Q: The target is 6-carboxy-5,6,7,8-tetrahydropterin synthase, and the binder, a nanobody, covers a surface where a leucine-rich helical stretch meets loops bearing basic and aromatic residues. These are the two sequences, each numbered sequentially from its first residue. What does the starting design touch?
Target: MFEIRWERMFDSAHRIYEHEKKCRYLHGHSYRVKVLIRGELEEHGMLVDFGILKSTIHDLLDHKVILYEKDPLVPLLEKAGQKLVVLDRNPTAENLALFIASLIIRNFENVREVEVGVFETPTQSGFVKMTRENFVEVNYKEII
Starting nanobody: EVQLVESGGGLVQAGGSLRLSCVASGITIDGDVLAWYRQPPGNERDWVATIPGGFTFYADSVKGRFTVSRDNAKNTLYLQMNSLEPEDTATYYCWDVDDDIWGQGTLVTVSS

The two are predicted to dock like this:
Amino acid sequence: MFEIRWERMFDSAHRIYEHEKKCRYLHGHSYRVKVLIRGELEEHGMLVDFGILKSTIHDLLDHKVILYEKDPLVPLLEKAGQKLVVLDRNPTAENLALFIASLIIRNFENVREVEVGVFETPTQSGFVKMTRENFVEVNYKEII
Amino acid sequence: EVQLVESGGGLVQAGGSLRLSCVASGITIDGDVLAWYRQPPGNERDWVATIPGGFTFYADSVKGRFTVSRDNAKNTLYLQMNSLEPEDTATYYCWDVDDDIWGQGTLVTVSS
Repeated sequence: MFEIRWERMFDSAHRIYEHEKKCRYLHGHSYRVKVLIRGELEEHGMLVDFGILKSTIHDLLDHKVILYEKDPLVPLLEKAGQKLVVLDRNPTAENLALFIASLIIRNFENVREVEVGVFETPTQSGFVKMTRENFVEVNYKEII
Repeated sequence: EVQLVESGGGLVQAGGSLRLSCVASGITIDGDVLAWYRQPPGNERDWVATIPGGFTFYADSVKGRFTVSRDNAKNTLYLQMNSLEPEDTATYYCWDVDDDIWGQGTLVTVSS
């Protein structure tokens, strides 16, 4: 019914862990996330509060190291006192888009559908469209 | 055969310095996360440092005194240990975290 659009930058480090591939270094990105949300208005006439979107998405991911739960680097960086977001899958642009879409659907009951683009460069992105009918849960853990 | 071989250990007085080397053969370390661990006498292995590319991370007990580095062209991991203390006495191991390969260790003894 109603639609909002939201866009934010965040800075994170990540890597893709695949046991048989080389160039498995940790590296940083300045990500841009673009979100389109459709649903029903809540009590105060908002679909989703933009400040709550910031805290739900940006503040979770910004200045964090994002890793796959099976990545052997996870326990080492935890011991090093790093702030981590650990996902049940590799933190590719596509899976980050899926994760963010999953967060939005699960945290806002009045949201019917969401489109998420995660940009590693202005022209290279992972993209997902998610509805409540095709909801995919992405499990995660914060290590602070 | 795949091997990591540490060297550079020895006896040193407190306040001294040592540089450990870990040379890999049968694999390339370029692209891999590498780490140093140490095992004090009668204790379990403790994490010392990790180098996941251009980043370095250290245990609190060695911060500011130890420096981990790598030379991918020589297939070698290094640990520069400065301001050594008797509590640094241990067998030091290198670990290729991604391939799960350990070296056999080099003994460092720091005397008072």

A: The target's helical part offers Leu73, Leu76, Leu77, Lys79 and Ala80. Its loops add Arg15, Tyr17, the run from Lys22 to Leu26, Asp71, Pro72 and Gln82. In the starting model, binder CDR1 lies along Lys22 to Tyr25, CDR2 covers Leu26 and the leucines, and CDR3 reaches both the leucines and the arginines. All of this is calculated: every pose, gain, loss and tie here is a computer's estimate, and whether any design really binds is unknown.

Q: The first design combines Phe55Ile in CDR2 with Asp98Gly in CDR3. How does it fare?

A: It is a far poorer predicted binder, so the parent sequence stays as it was. Phe55 rests against the target's Leu26 and His27, while Asp98 forms salt bridges with the target's Arg15 and Arg24. The new model is too uncertain to show what replaces these contacts. Glycine has no charge to offer the arginines, which probably hurts, but the two edits can't be separated.

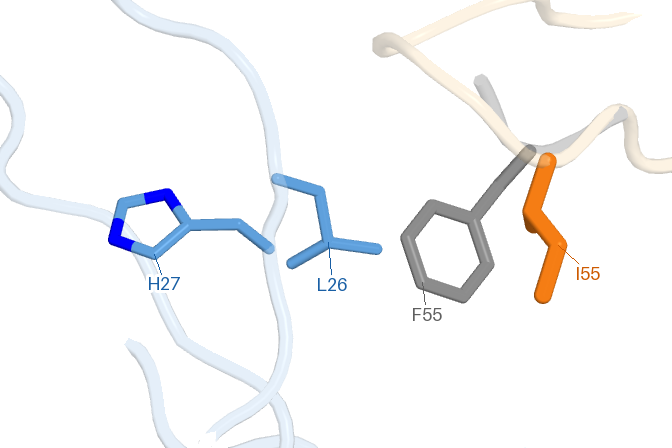
Close-up of Phe55Ile laid onto the earlier pose, with the old side chain gray, the new one orange and the target's Leu26 and His27 blue. Throughout, dashed lines are the polar contacts of just the one model drawn; the text counts only contacts that most of the models share.

Q: Next come Gly31Asp in CDR1 and Phe55Leu in CDR2, together.

A: Predicted affinity decreases sharply, and neither edit is kept. Gly31 uses its backbone to hydrogen-bond with the target's Arg24 and Tyr25, and Phe55 covers Leu26 and His27. No reliable arrangement emerges for the double variant. A side chain at position 31 may crowd a spot that suits glycine, though Phe55Leu could equally share the blame.

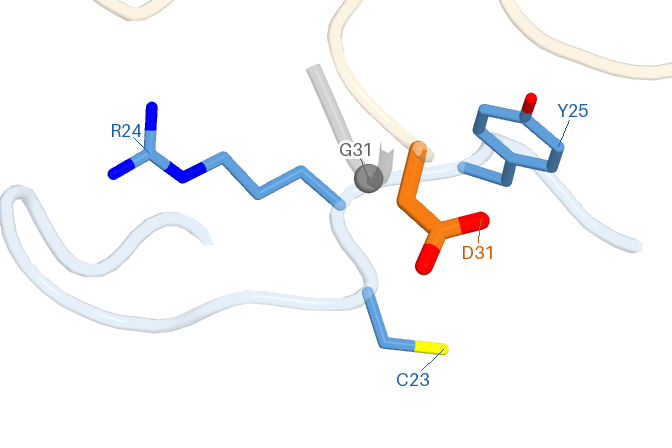
Close-up of Gly31Asp near the target's Cys23, Arg24 and Tyr25.

Q: What about Val97Phe, a single edit in CDR3?

A: The modelled interaction gets much weaker, and valine stays. Val97 nestles against the target's Pro72 and Leu76. Phenylalanine is also nonpolar, so greasiness isn't what is lost; its greater size is the likelier problem. The model gives no dependable view of its new contacts.

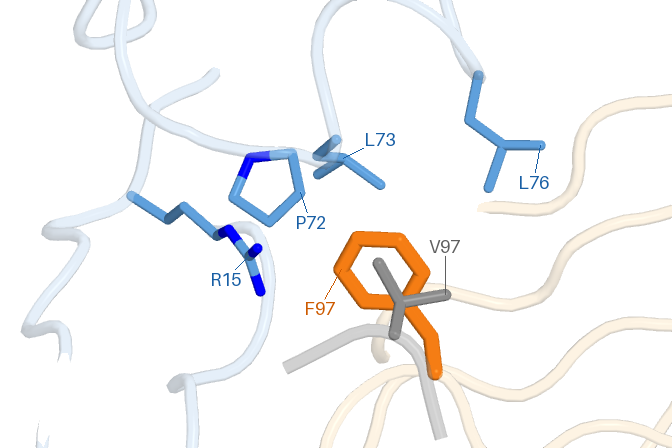
Close-up of Val97Phe near the target's Arg15, Pro72, Leu73 and Leu76.

Q: Another design pairs Val33Pro in CDR1 with Thr50Ile in CDR2. Where does that land?

A: It is a better predicted binder, and both edits carry forward. Val33 has only light contact with the target's Arg15, Arg24 and Leu73; Pro33 settles against Leu73. Thr50 merely grazes Leu73 and Leu76, whereas Ile50 sits firmly against Leu76. There are costs: Asp30 loses a hydrogen bond to Tyr25, Tyr37 leaves Leu76 and Phe57 leaves Leu26. Extra nonpolar contact with the leucines plausibly outweighs them, but the credit can't be divided.

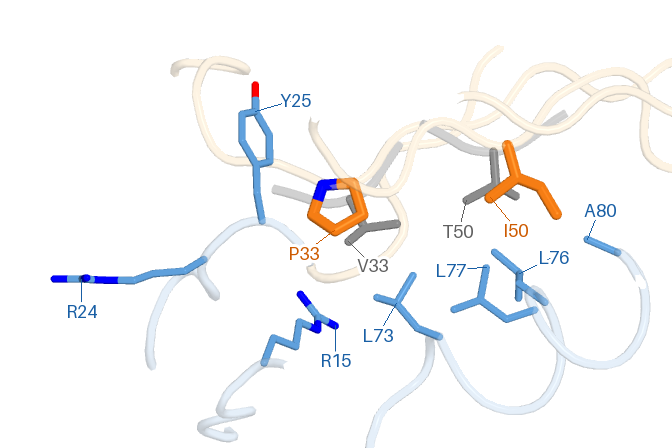
Close-up of Val33Pro and Thr50Ile near the target's Leu73 and Leu76.

Q: On that updated parent sequence, how do Phe57Tyr in CDR2 and Asp98Tyr in CDR3 do together?

A: This pair is predicted to destabilize the complex severely, and it is dropped. Phe57 lies against the target's Leu77, Ala80 and Gln82. Asp98 has a salt bridge with Arg15 and touches Cys23, despite sitting near the like-charged Asp71. The variant's own contacts can't be read with confidence. Tyrosine can't replace the aspartate's charge beside Arg15, a likely part of the loss, though Phe57Tyr may contribute.

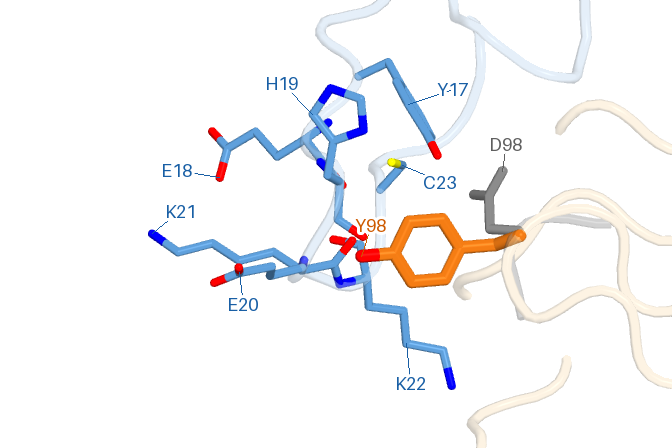
Close-up of Asp98Tyr laid onto the earlier pose, near the target's Lys22 and Cys23.

Q: And Asp30Gly, alone in CDR1?

A: Predicted affinity is essentially unchanged, so the parent sequence keeps Asp30. That aspartate only brushes the target's Tyr25. Gly30 gains a hydrogen bond to Tyr25 through its backbone, while the binder's Arg70 loses its contact with the same tyrosine. The gain and the loss may roughly cancel.

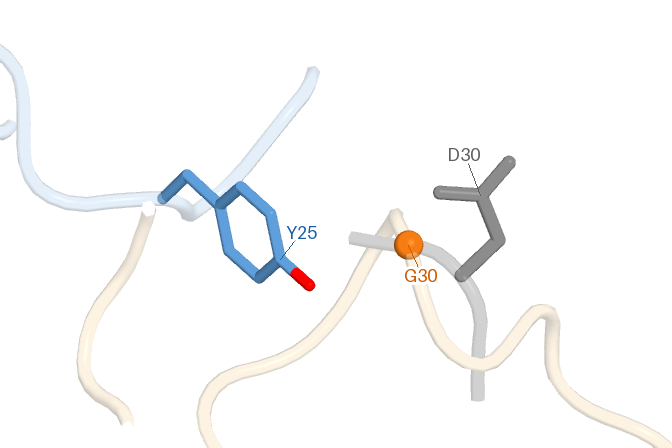
Close-up of Asp30Gly near the target's Tyr25.

Q: What does Pro52Leu in CDR2 do?

A: It makes a far poorer predicted binder, and proline remains. Pro52 shares a backbone-to-backbone hydrogen bond with the target's Leu26 and lies against Leu26, Leu73 and Leu77. Leucine is nonpolar too, so polarity doesn't explain the drop; proline's compact, rigid shape may be what suits this site. No trustworthy placement is available for Leu52.

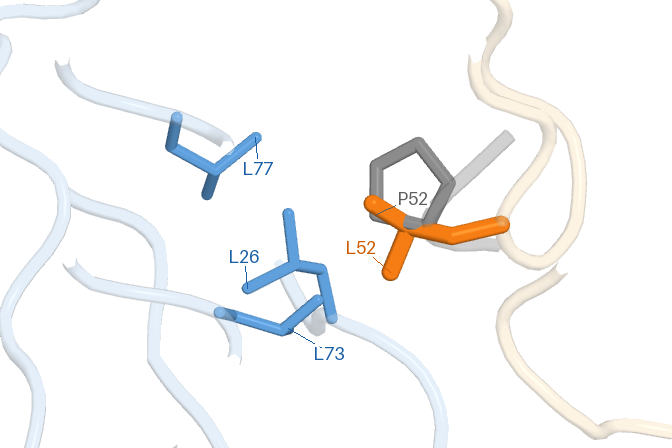
Close-up of Pro52Leu near the target's Leu26, Leu73 and Leu77.

Q: Phe57Leu now, by itself in CDR2?

A: The modelled interaction gets stronger, and Leu57 joins the parent sequence. Phe57 touches the target's Leu77, Ala80 and Gln82; Leu57 keeps the last two and gives up Leu77. Around Tyr25, Ile29 gains a backbone hydrogen bond, and Asp30 and Pro33 make new contacts, while Arg70 loses one. A smaller nonpolar side chain may let the neighbouring loop settle closer, though that is only an inference.

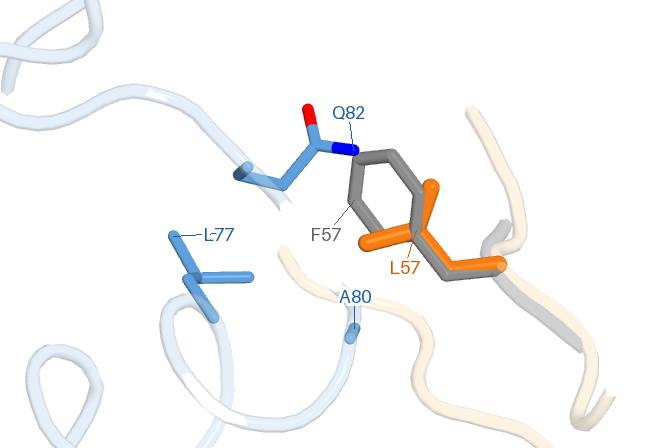
Close-up of Phe57Leu near the target's Leu77, Ala80 and Gln82.

Q: How about Thr28Trp in CDR1?

A: It comes out level with the parent sequence and isn't adopted. Neither Thr28 nor Trp28 holds a lasting contact with the target. The changes lie nearby: Gly31 regains backbone hydrogen bonds with the target's Arg24 and Tyr25, and Asp32 gains a salt bridge with Arg24, but Ile29 and Asp30 lose their backbone hydrogen bonds to Tyr25. Tryptophan's bulk seems to find nothing to cover here.

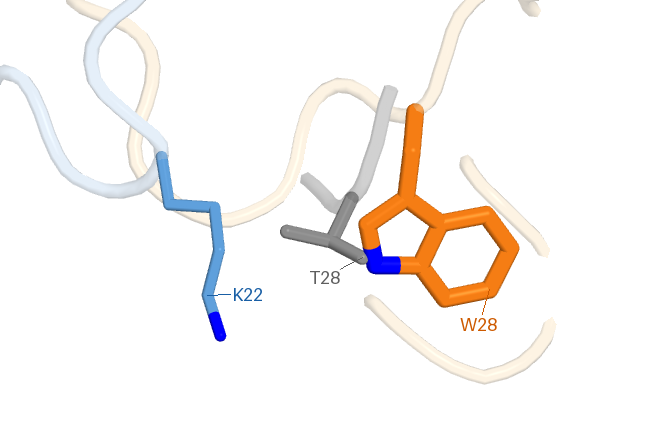
Close-up of Thr28Trp near the target's Lys22.

Q: Asp98Val changes CDR3 on its own. What happens?

A: Predicted affinity drops steeply, and the aspartate is retained. Asp98 pairs with the target's Arg15 and touches Cys23; Val98 has only a faint contact with Arg15. Ile29 also loses its hydrogen bond to Tyr25. With no second edit involved, the loss traces to this position, most likely because valine can't supply the negative charge.

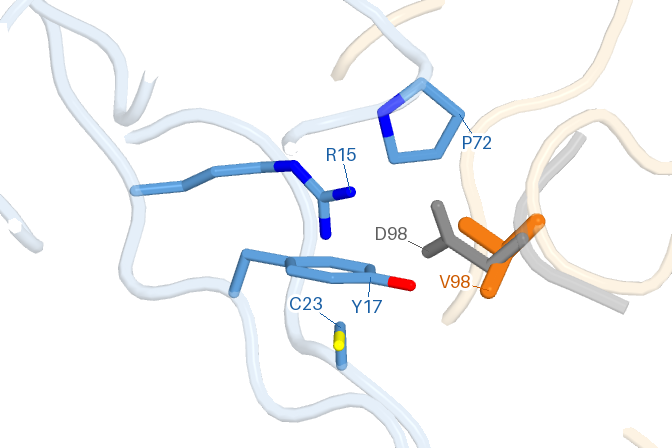
Close-up of Asp98Val near the target's Arg15, Tyr17, Cys23 and Pro72.

Q: Then Pro33Lys, in CDR1?

A: It is predicted to destabilize the complex badly, and Pro33 stays. The proline rests on the target's Tyr25 and Leu73. Lys33 keeps no lasting contact, and the whole binder is placed differently. A positive charge is probably unwelcome so near Arg15 and Arg24.

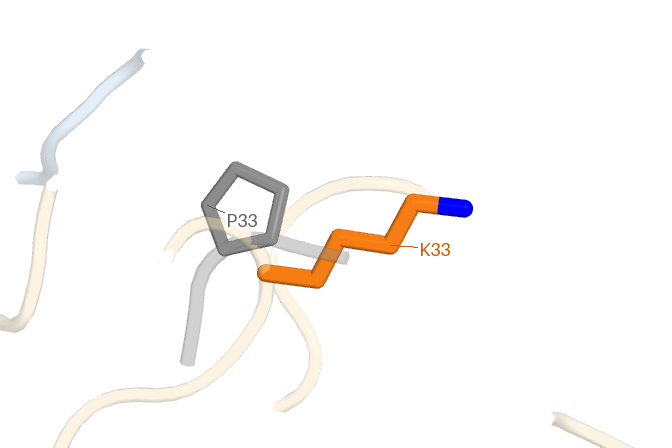
Close-up of Pro33Lys with the old binder laid onto the new pose, where no target residue is close enough to be drawn.

Q: One design joins Asp32Asn in CDR1 to Asp99Arg in CDR3. Its outcome?

A: This is a better predicted binder, and both edits are carried forward. Asp32 lightly touches the target's Cys23 and Tyr25; Asn32 does the same with Lys22, Arg24 and Tyr25. Asp99 has no lasting contact, and Arg99 ends up near the like-charged Arg24, which looks unfavorable. Elsewhere, Gly31 regains its backbone hydrogen bonds with Arg24 and Tyr25 and Pro33 moves against Arg24, while Ile29 and Asp30 lose backbone hydrogen bonds to Tyr25. These contacts don't clearly explain the gain, and neither edit can claim it alone.

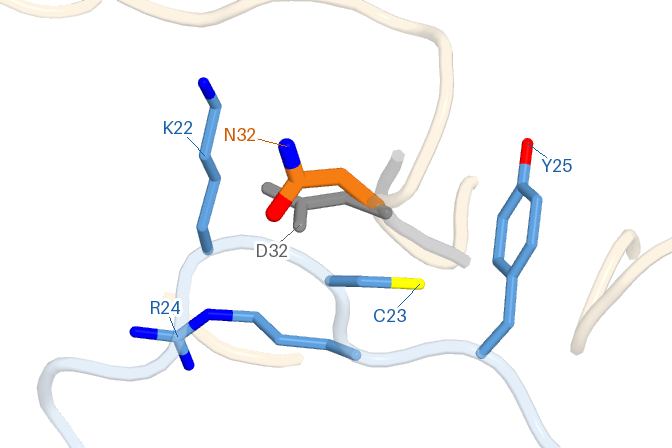
Close-up of Asp32Asn near the target's Lys22, Cys23, Arg24 and Tyr25.

Q: With those in place, what do Asp30His and Pro33Ser do, both in CDR1?

A: Predicted affinity decreases, plainly but not drastically, and neither is kept. His30 preserves Asp30's hydrogen bond to the target's Tyr25 and adds contact with its ring. Ser33 trades Pro33's contact with Arg24 for a hydrogen bond to Arg15 and contact with Leu73. Meanwhile Asp98 loses its salt bridge with Arg24, which may be what costs most. The edits came together, so the cause remains open.

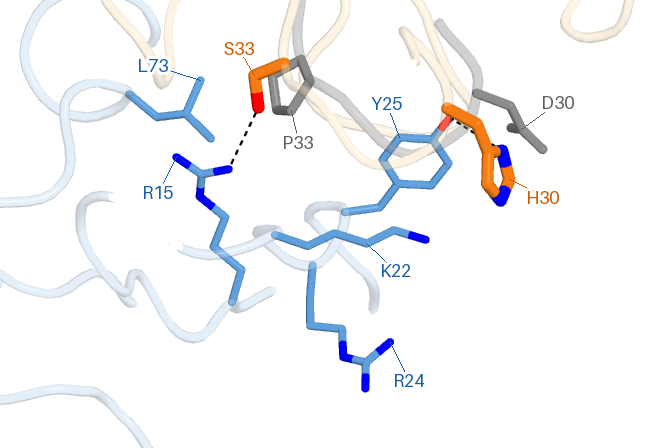
Close-up of Pro33Ser and Asp30His near the target's Arg15, Arg24, Tyr25 and Leu73.

Q: And Gly53Arg in CDR2 alongside Arg99Ala in CDR3?

A: The modelled interaction gets far weaker, and the parent sequence is unchanged. Gly53 skims the target's Tyr25 and Leu26, and Arg99 sits near Arg24. No settled pose shows the new contacts. Removing the like charge at position 99 doesn't rescue the pair; a large arginine in place of glycine is a plausible culprit, not a proven one.

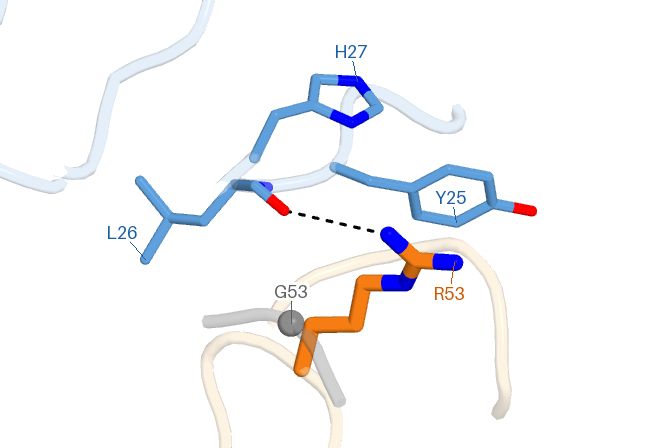
Close-up of Gly53Arg near the target's Tyr25, Leu26 and His27.

Q: How do Asp30Glu in CDR1 and Ile50Thr in CDR2 score as a pair?

A: As a much poorer predicted binder, so both are rejected. Asp30's hydrogen bond to the target's Tyr25 shrinks to a glancing touch from Glu30. Thr50 still meets Leu76, as Ile50 does, but is smaller and more polar, which may weaken that contact. Val97 gains Leu73, while Asp46 loses its salt bridge with Lys79. The shares can't be told apart.

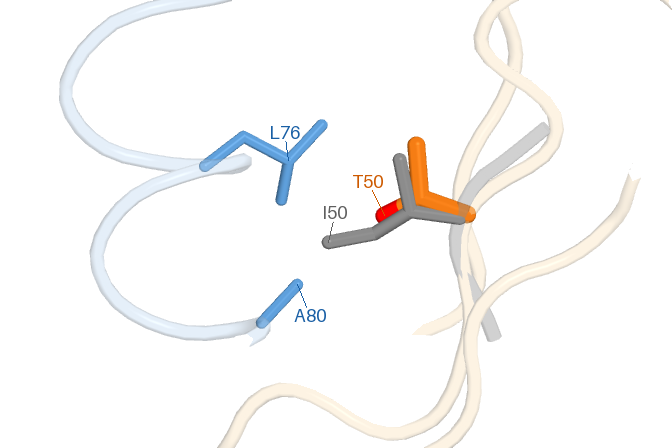
Close-up of Ile50Thr near the target's Leu76 and Ala80.

Q: What of Asp30Ile in CDR1 with Gly53Arg in CDR2?

A: Predicted affinity falls heavily, and the parent sequence stands. Asp30 hydrogen-bonds to the target's Tyr25, and Gly53 lightly meets Tyr25 and Leu26; the variant's contacts can't be resolved. Isoleucine's side chain can't form that hydrogen bond, but arginine's bulk at position 53 may matter as much.

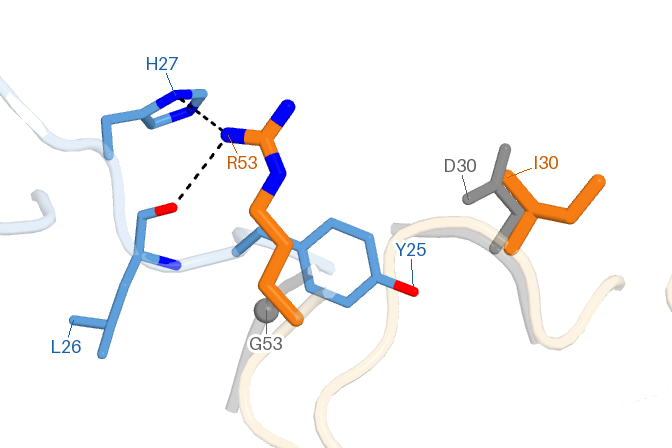
Close-up of Gly53Arg and Asp30Ile near the target's Tyr25, Leu26 and His27.

Q: Which design is best overall, then?

A: The one that introduced Asp32Asn and Asp99Arg, on top of Val33Pro, Thr50Ile and Phe57Leu. It is a far better predicted binder than the starting design.
Best design: EVQLVESGGGLVQAGGSLRLSCVASGITIDGNPLAWYRQPPGNERDWVAIIPGGFTLYADSVKGRFTVSRDNAKNTLYLQMNSLEPEDTATYYCWDVDRDIWGQGTLVTVSS

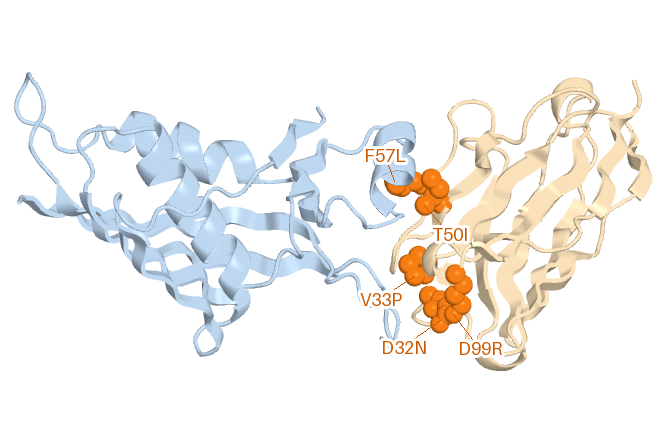
The whole final complex, with the target pale blue, the binder pale orange and the side chains that differ from the start shown as orange spheres.

Q: What does this target want from a binder?

A: The predictions favor compact, nonpolar side chains over the target's leucines: Pro52 and Val97, where single edits to larger or differently shaped residues fail, and Leu57, which beats phenylalanine. Ile50 against Leu76 fits the same pattern, though it was only tested with partners. Beside Arg15 and Arg24, they favor a negative charge at position 98; valine alone there is costly, and glycine and tyrosine fail in pairs. Pro33 is favored over lysine, and probably over serine.

Near Tyr25, position 30 is more forgiving: glycine is tolerated in an earlier parent sequence, while histidine, glutamate and isoleucine appear only in losing pairs. Glycines at 31 and 53 look worth keeping, and so does Phe55, but those warnings also come from paired edits. Asn32 and Arg99 are favored as a pair, for reasons the contacts leave unclear. What to avoid, on these predictions, is bulk at 97, a positive charge at 33 and the loss of the acid at 98.